Designing a nanobody against a Pseudomonas viridiflava repeat protein

The target is a tetratricopeptide repeat protein from Pseudomonas viridiflava, possibly a single domain of it. The binder is a nanobody, numbered sequentially along its chain rather than by an antibody convention.

Target sequence: AQWFSKAAEQGHAKAQRQLAILYYKGNGVGANDQQAFIWASKAGAQGDAEALTLLGTLNFRGKGTPANPQNAVKLLTQAANAGDGLAFEMLGAANLHGTGIPKDVPTALRWYT

Starting nanobody: DVQLVESGGGVVQPGGSLRLSCVASGYTSGIQLIGWYRQAPGKEREKVAHIYKEGVIVYADSAKGRFTISRDESKNTVYLQMNSLRPEDTAAYYCRAVDFDRFEEYWGQGTLVTVSS

Predicted complex (target, then binder):
């Protein structure tokens, strides 16, 4: 945790993403949704695909930020376009529930990665 | 937190059938997606099929029409029925489960399927 914190403060996107995940899960630090949101936002702004996926999750659930399903779908779409396969799967789930995206959009949100 | 155990792999002739099982245990109530991946020697792991908690199924093109994924919720078990097997289906088959809310992904140890010509 201390190593990621120093690199994250220096602007390294992968470290920022890892720190966000640590705060989200409470691994080696106390769980803290606001810190997860802050660090995921910083890494996501640099285009880190996994950080964008986590940021989308935080927006769906209202963790560290007020719940915003439409913004969550936008963030997950960015993450999927950046190559994160989990984001594609989460977009499928959002489609099934009609959360932030029309319910009748096919699960053929493409595609491989 | 979640353990996945695959079974049902083996050696089969081309055109044959196998049924794979994946038993989930532990904190299974949070699983929102579960399915099968495979990895042939020297190749990248690839999706075969998955089923969402809501029952919606997605198949890879290579699996459509030959493989069927199904679920028995009372046994926390997901099945992959593989018919009309071909030598190119030879791979290690892995069960994968995802908990989106916890941001967790779980993998089994794999079960080997060999289709010998």
């Amino acid at each position: 945790a201390q190593w990621f914190s120093k690199a994250a403060e220096q602007g390294h996107a992968k470290a920022q993403r890892q720190l966000a995940i640590l705060y989200y899960k409470g691994n080696g630090v106390g769980a803290n949704d606001q810190q997860a949101f802050i660090w995921a936002s910083k890494a996501g702004a640099q285009g880190d695909a996994e950080a964008l996926t986590l940021l989308g999750t935080l927006n769906f659930r209202g963790k560290g930020t007020p719940a915003n399903p439409q913004n969550a779908v936008k963030l997950l779409t960015q993450a999927a376009n950046a190559g994160d396969g989990l984001a594609f799967e989460m977009l499928g789930a959002a489609n099934l529930h009609g959360t932030g995206i029309p319910k009748d959009v096919p699960t053929a949100l493409r595609w491989y990665t | 937190d979640v353990q996945l155990v695959e079974s049902g792999g083996g050696v089969v002739q081309p055109g044959g059938s196998l049924r794979l099982s994946c038993v989930a245990s532990g904190y299974t109530s949070g699983i929102q997606l579960i399915g099968w991946y495979r990895q042939a020697p020297g190749k990248e792991r690839e999706k075969v099929a998955h089923i969402y908690k809501e029952g919606v199924i997605v198949y890879a093109d290579s699996a459509k029409g030959r493989f069927t994924i199904s679920r028995d919720e009372s046994k926390n078990t997901v099945y992959l029925q593989m018919n009309s097997l071909r030598p190119e289906d030879t791979a290690a088959y892995y069960c994968r489960a995802v908990d989106f809310d916890r941001f967790e992904e779980y993998w089994g140890q794999g079960t080997l399927v060999t289709v010998s010509s």

The site is helical. At the outset, the nanobody's CDR3 places F103 among target I21, Y24, K25, T53, L54, L86 and M90, with F100 against target L86, E89, M90 and A93. Its CDR2 covers the target's stretch from E89 to H97. Three salt bridges join binder R96, D101 and E104 to target E89, R61 and K25, respectively.

All structures and binding effects here are model predictions, and experiments might show otherwise. Each round mutates the incumbent, the best design so far, and is judged against it.

1. With R102M, F103H and E104Y in CDR3, the modelled interaction gets weaker. Binder H103 gains a hydrogen bond to target T57 but loses phenylalanine's packing on target I21, Y24, K25 and M90. Binder Y104 rests on target K25 without a salt bridge, while position 102 stays peripheral. A polar ring in a largely hydrophobic pocket is a plausible cost, though the three effects cannot be separated.

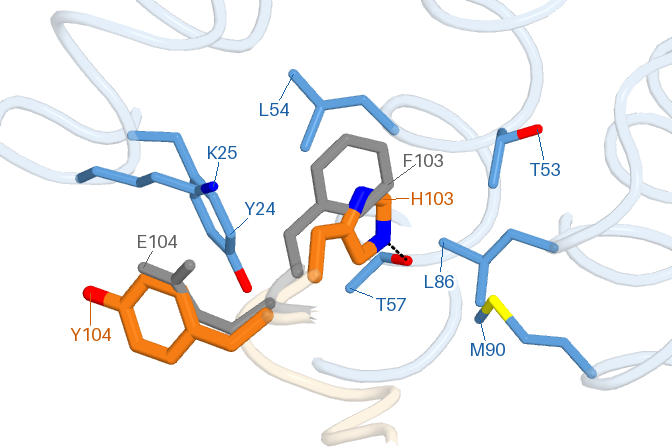
F103H and E104Y near target Y24, K25, T53, L54, T57, L86 and M90, with old side chains in gray, new ones in orange and target residues in blue. Only one of the repeated predictions is pictured each time, with dashes for its possible hydrogen bonds; the text goes by what most predictions agree on, which may be fewer bonds.

2. S29A and Q32S in CDR1, together with E104T in CDR3, are predicted to be helpful. Neither CDR1 position holds a steady contact before or after. Binder T104 replaces the salt bridge to target K25 with a hydrogen bond, and binder F103 stops packing on that lysine. The charge pair thus appears dispensable, although no single mutation can be credited. All three are carried forward.

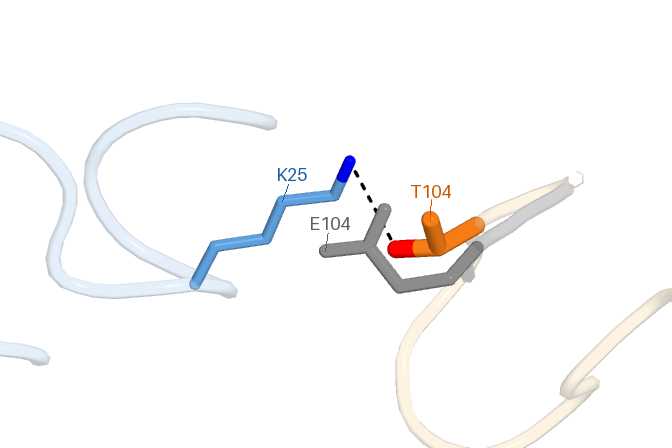
E104T beside target K25.

3. The CDR3 mutations F100W, D101V and F103H are predicted to be very harmful. The variant has no reliable pose, so its contacts are unknown. Both of the loop's packing phenylalanines change at once, and valine cannot form a salt bridge with target R61, which may be more disruption than the loop can absorb.

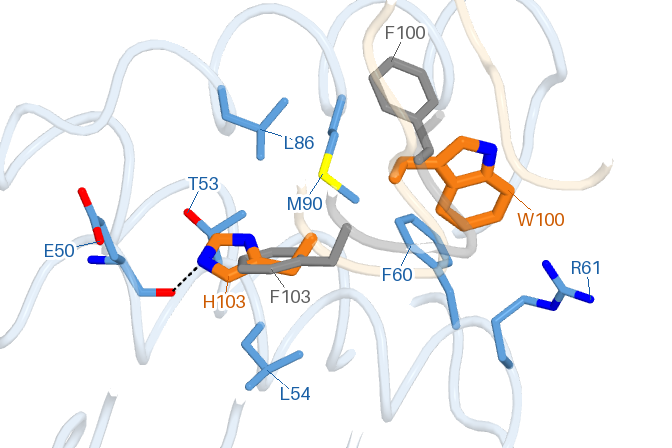
F103H and F100W with target E50, T53, L54, F60, R61, L86 and M90.

4. K53R, in CDR2, is predicted to be harmless. Both side chains are positive, and neither makes lasting contact with the target. Binder F103 picks up packing on target E50 without evident benefit, and the incumbent stays.

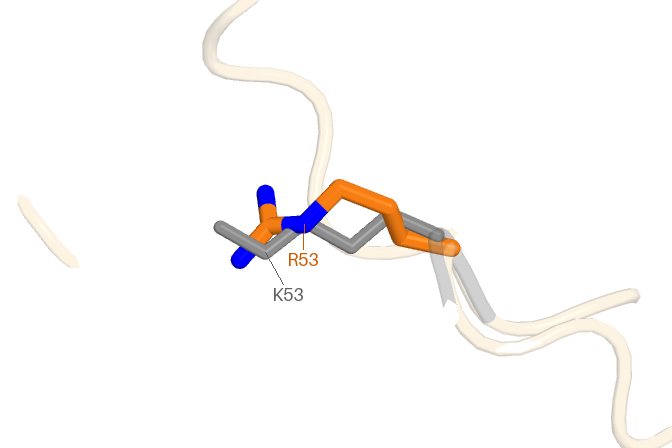
K53R, with no target residue near enough to draw.

5. After E105Q in CDR3, the modelled interaction is essentially unchanged. The position engages the target as neither glutamate nor glutamine, so its charge seems to matter little. The mutation is not kept.

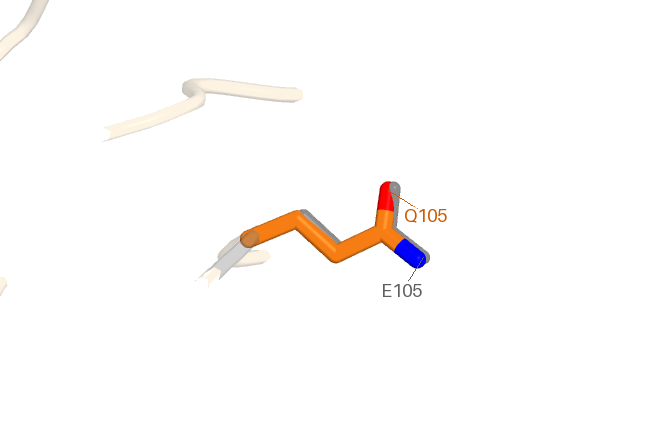
E105Q, with no target residue within drawing range.

6. The modelled interaction gets much weaker when E54K in CDR2 joins R102Y and F103W in CDR3. No dependable placement emerges. Lysine removes the carboxylate that hydrogen-bonds to target H97, and tryptophan may be too bulky for the pocket around target L54. Binder R102 only grazes target Y24 and K25, so it has less to lose.

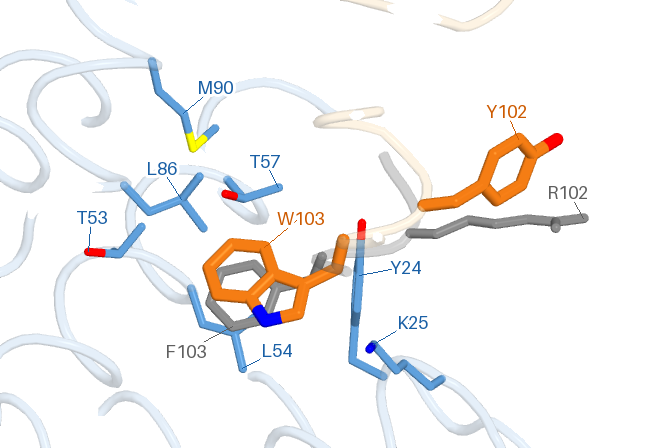
F103W and R102Y with target Y24, K25, T53, L54, T57, L86 and M90.

7. Pairing L33T in CDR1 with T104I in CDR3 is predicted to do great harm, and leaves the binding pose uncertain. In the incumbent, binder L33 lies against target E89 and binder T104 hydrogen-bonds to target K25. Threonine offers less nonpolar surface than leucine, and isoleucine has no hydroxyl, so either change could be responsible.

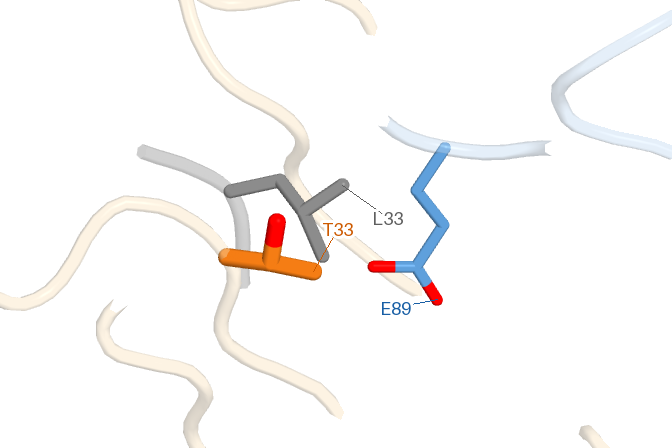
L33T beside target E89.

8. T28I in CDR1 and I57G in CDR2 make the modelled interaction stronger. Binder position 28 remains without steady contact, and position 57 only brushes target L109 in either form. The new packing appears elsewhere, between binder D101 and target R61 and between binder F103 and target E50. A small shift in how the loops sit is possible, but the contacts do not establish a cause. Both mutations enter the incumbent.

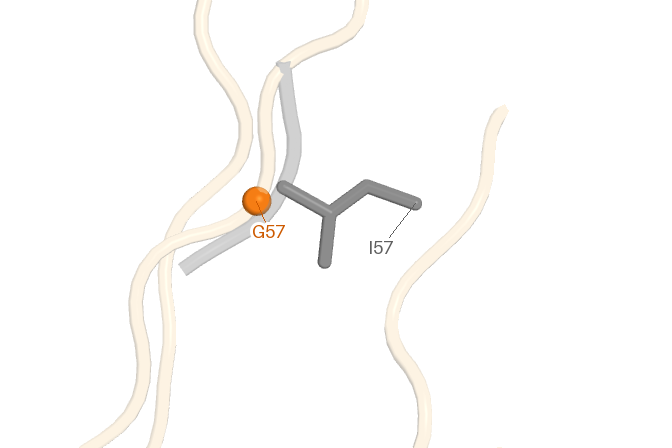
I57G, with no target residue close enough to show.

9. I34T, in CDR1, is predicted to be harmless. Neither side chain has a stable target contact. Binder V58 gains packing on target L109 while binder D101 loses its packing on target R61, and the incumbent stands.

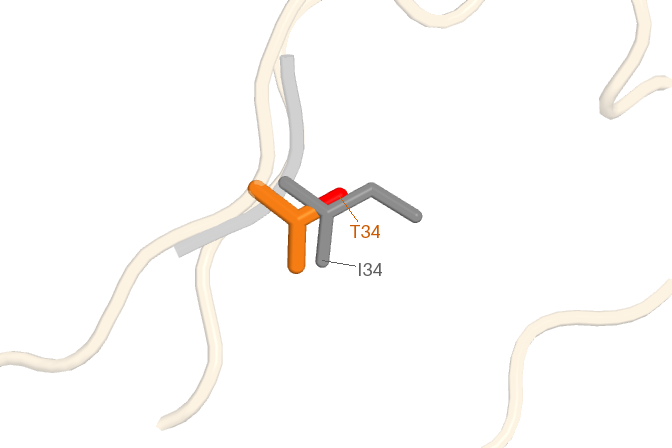
I34T, with no target residue near enough to draw.

10. Three conservative CDR2 mutations, K53R, E54D and V58I, are together predicted to be harmful. Binder I58 reaches target Y112, as does binder Y52, which adds a hydrogen bond. Binder D54, however, touches target H97 without hydrogen-bonding to it. Since K53R alone is neutral in round 4, a reasonable inference is that aspartate is too short, although V58I may contribute.

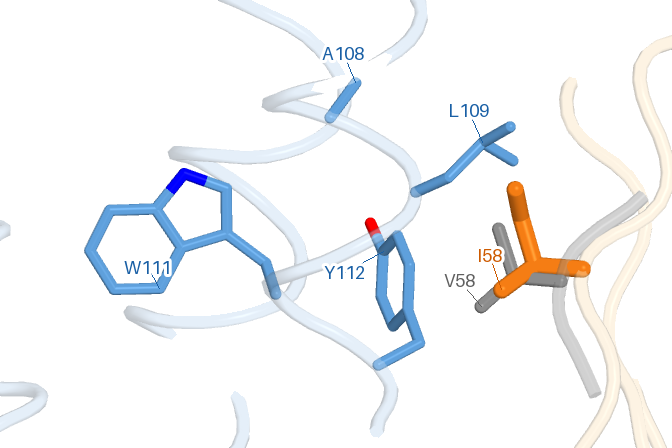
V58I with target A108, L109, W111 and Y112.

11. With V98N and F100W in CDR3, the modelled interaction gets far weaker. Binder N98 stays marginal, and W100 keeps its packing on target L86, E89 and M90 while adding A93. Yet binder F103 loses target E50 and M90, and binder D101 stops packing on target R61. The larger ring may displace its neighbours, though the asparagine could also unsettle the loop.

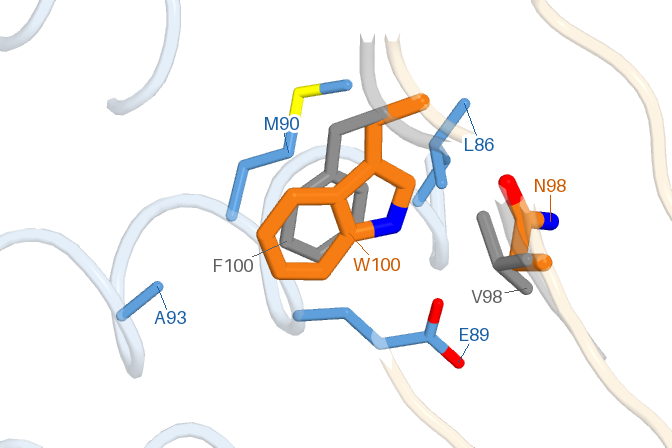
F100W and V98N with target L86, E89, M90 and A93.

12. H50S in CDR2, with D101N and F103L in CDR3, leaves the modelled interaction about level. Binder L103 keeps the backbone hydrogen bond to target K25 but packs only on target Y24 and L54. Binder N101 exchanges the salt bridge to target R61 for a backbone hydrogen bond. Binder S50 hydrogen-bonds to target Y112, and framework K47 leaves target E89 for the backbone of Y112. Gains and losses may cancel, and nothing is carried forward.

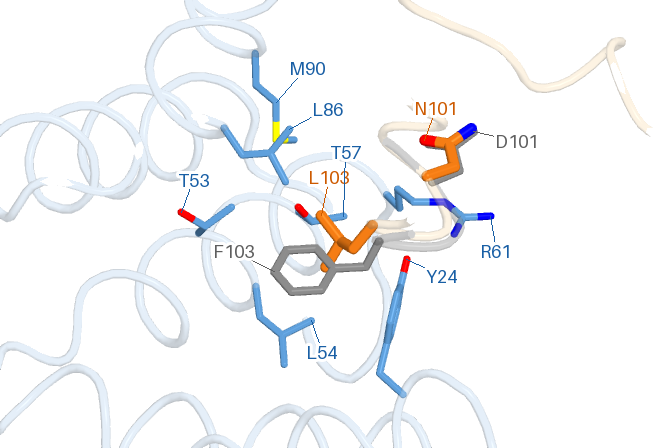
F103L and D101N with target Y24, T53, L54, T57, R61, L86 and M90.

13. E105Q, now on the round 8 incumbent, is predicted to be harmless. As before, neither side chain settles against the target, and the glutamate is retained.

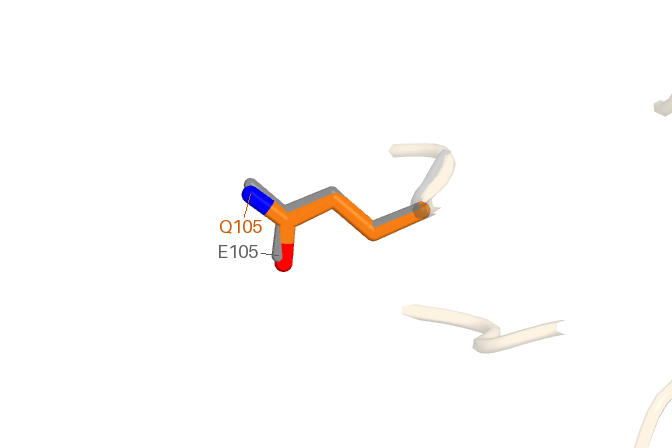
E105Q, with no target residue close enough to show.

14. Repeating K53R on this incumbent makes no real difference to the modelled interaction. Arginine again finds no steady partner on the target, so the lysine remains.

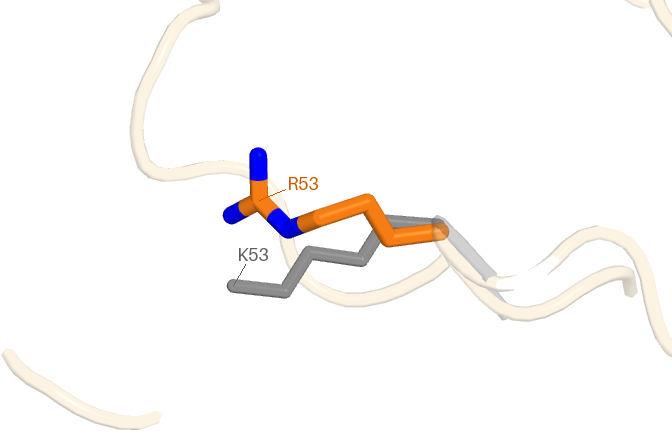
K53R, with no target residue within drawing range.

15. Y52R in CDR2 and D101R in CDR3 are predicted to be severely harmful, and the complex has no trustworthy pose. Binder Y52 ordinarily hydrogen-bonds to the backbone of target E89 and packs on target E89, G92, A93 and L96, a flat patch that probably suits a ring better than a charged chain. Arginine at binder position 101 would also face target R61, inviting repulsion.

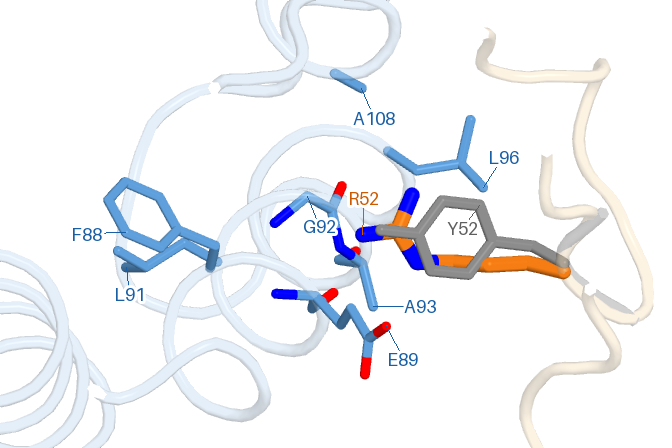
Y52R, with the variant laid onto the earlier design's pose, near target F88, E89, L91, G92, A93, L96 and A108.

16. The modelled interaction weakens with E54S in CDR2 and V98I in CDR3. Binder S54 loses target H97 altogether and merely skims target L96, while I98 is as marginal as valine. Binder T104 also loses its hydrogen bond to target K25. The result fits round 10 in suggesting that glutamate's reach matters.

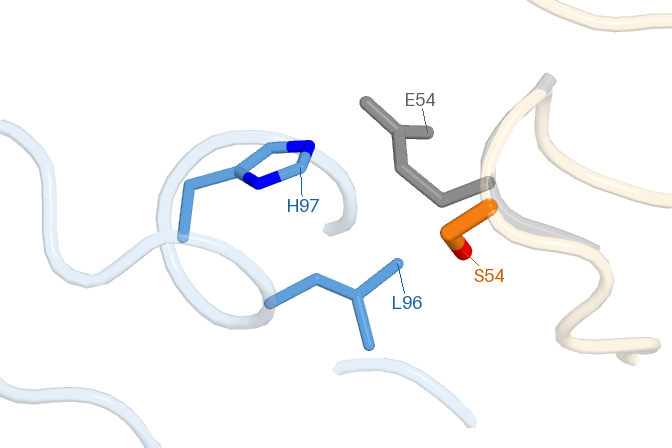
E54S with target L96 and H97.

17. E54R and V56T, both in CDR2, are predicted to be harmful. Binder R54 is long but hardly meets target H97, so length alone seems insufficient without a hydrogen-bond acceptor. The more polar binder T56 gives up valine's packing on target L96. In CDR3, D101's packing on target R61 and T104's hydrogen bond to target K25 also disappear.

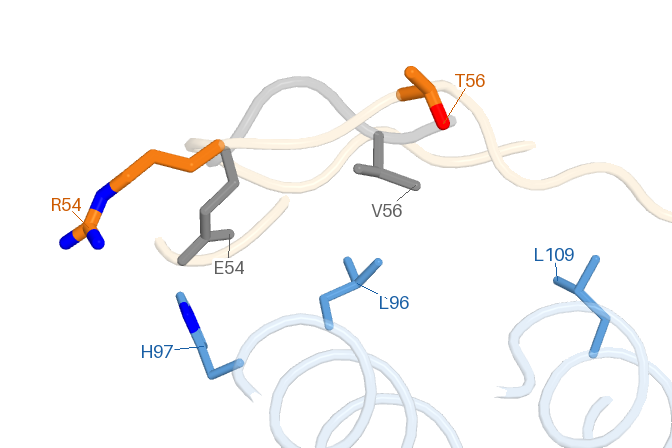
E54R and V56T with target L96, H97 and L109.

18. Combining L33T in CDR1 with V98Y and R102F in CDR3 makes the modelled interaction much weaker. Binder T33 trades packing on target E89 for a hydrogen bond, Y98 packs on target L86, and F102 stays peripheral. Binder F103 loses target E50, and binder T104 loses its bond to target K25. L33T is shared with round 7, which casts suspicion on it without isolating it.

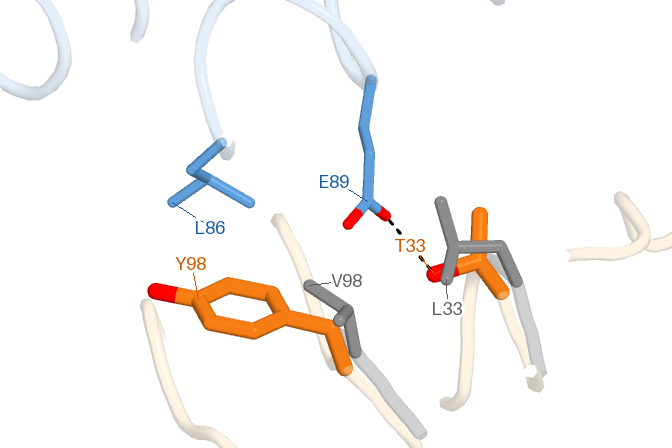
V98Y and L33T with target L86 and E89.

19. D101N alone, in CDR3, is predicted to be helpful. Binder N101 keeps its backbone hydrogen bond to target Y24 and its packing on target R61, and replaces the salt bridge with a backbone hydrogen bond to R61. A neutral amide may cost less to strip of water than a carboxylate. The mutation is kept, and its benefit suggests that H50S and F103L jointly offset it in round 12.

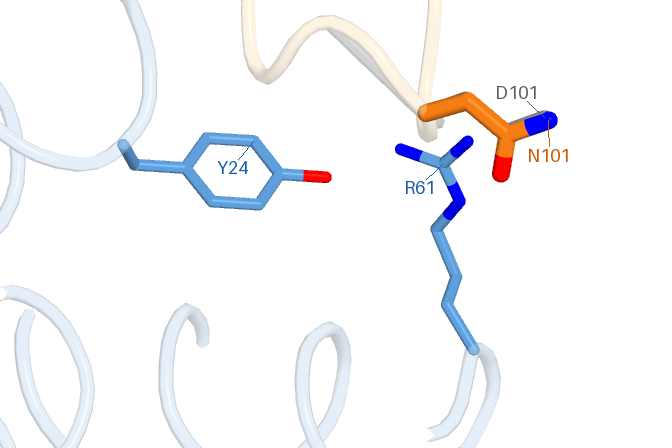
D101N with target Y24 and R61.

The round 19 design is the best overall. It carries T28I, S29A, Q32S, I57G, D101N and E104T, has a confidently modelled interface, and is predicted to bind far better than the starting nanobody.

Final nanobody: DVQLVESGGGVVQPGGSLRLSCVASGYIAGISLIGWYRQAPGKEREKVAHIYKEGVGVYADSAKGRFTISRDESKNTVYLQMNSLRPEDTAAYYCRAVDFNRFTEYWGQGTLVTVSS

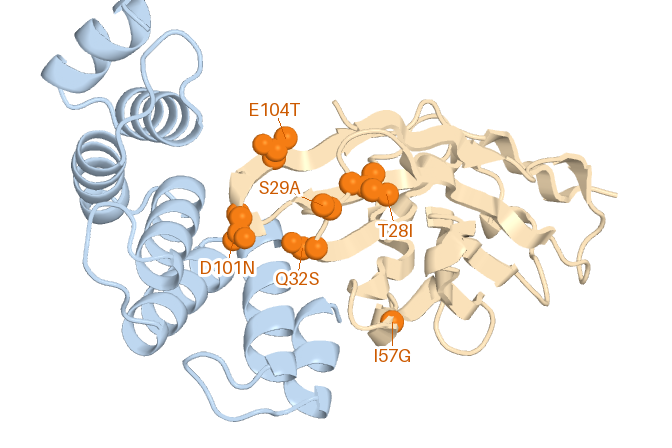
The whole final complex, with the target in pale blue, the binder in pale orange and side chains that differ from the start as orange spheres.

The predictions favor a hydrophobic CDR3 core with polar edges. Binder F103 fills the pocket formed by target I21, Y24, E50, T53, L54, L86 and M90, while binder F100 covers target L86, E89 and M90. Beside them, neutral hydrogen-bonding residues serve well: binder N101 at target Y24 and R61, and binder T104 at target K25. Of the retained mutations, only D101N is shown to help on its own.

Across the rest of the site, the predictions favor binder Y52 lying over target G92, A93 and L96, a full-length glutamate at binder position 54 for target H97, and nonpolar V56 against target L96. Target E89 is met by binder L33 and by salt bridges from binder K47 and R96, while binder H50 and V58 pack on target Y112. Conservative changes at binder positions 53 and 105 offer little. The changes to avoid, all inferred from combined mutations, are tryptophan at binder position 100 or 103, histidine at 103, threonine at 33, arginine at 52 or 101, and shorter or positive side chains at 54.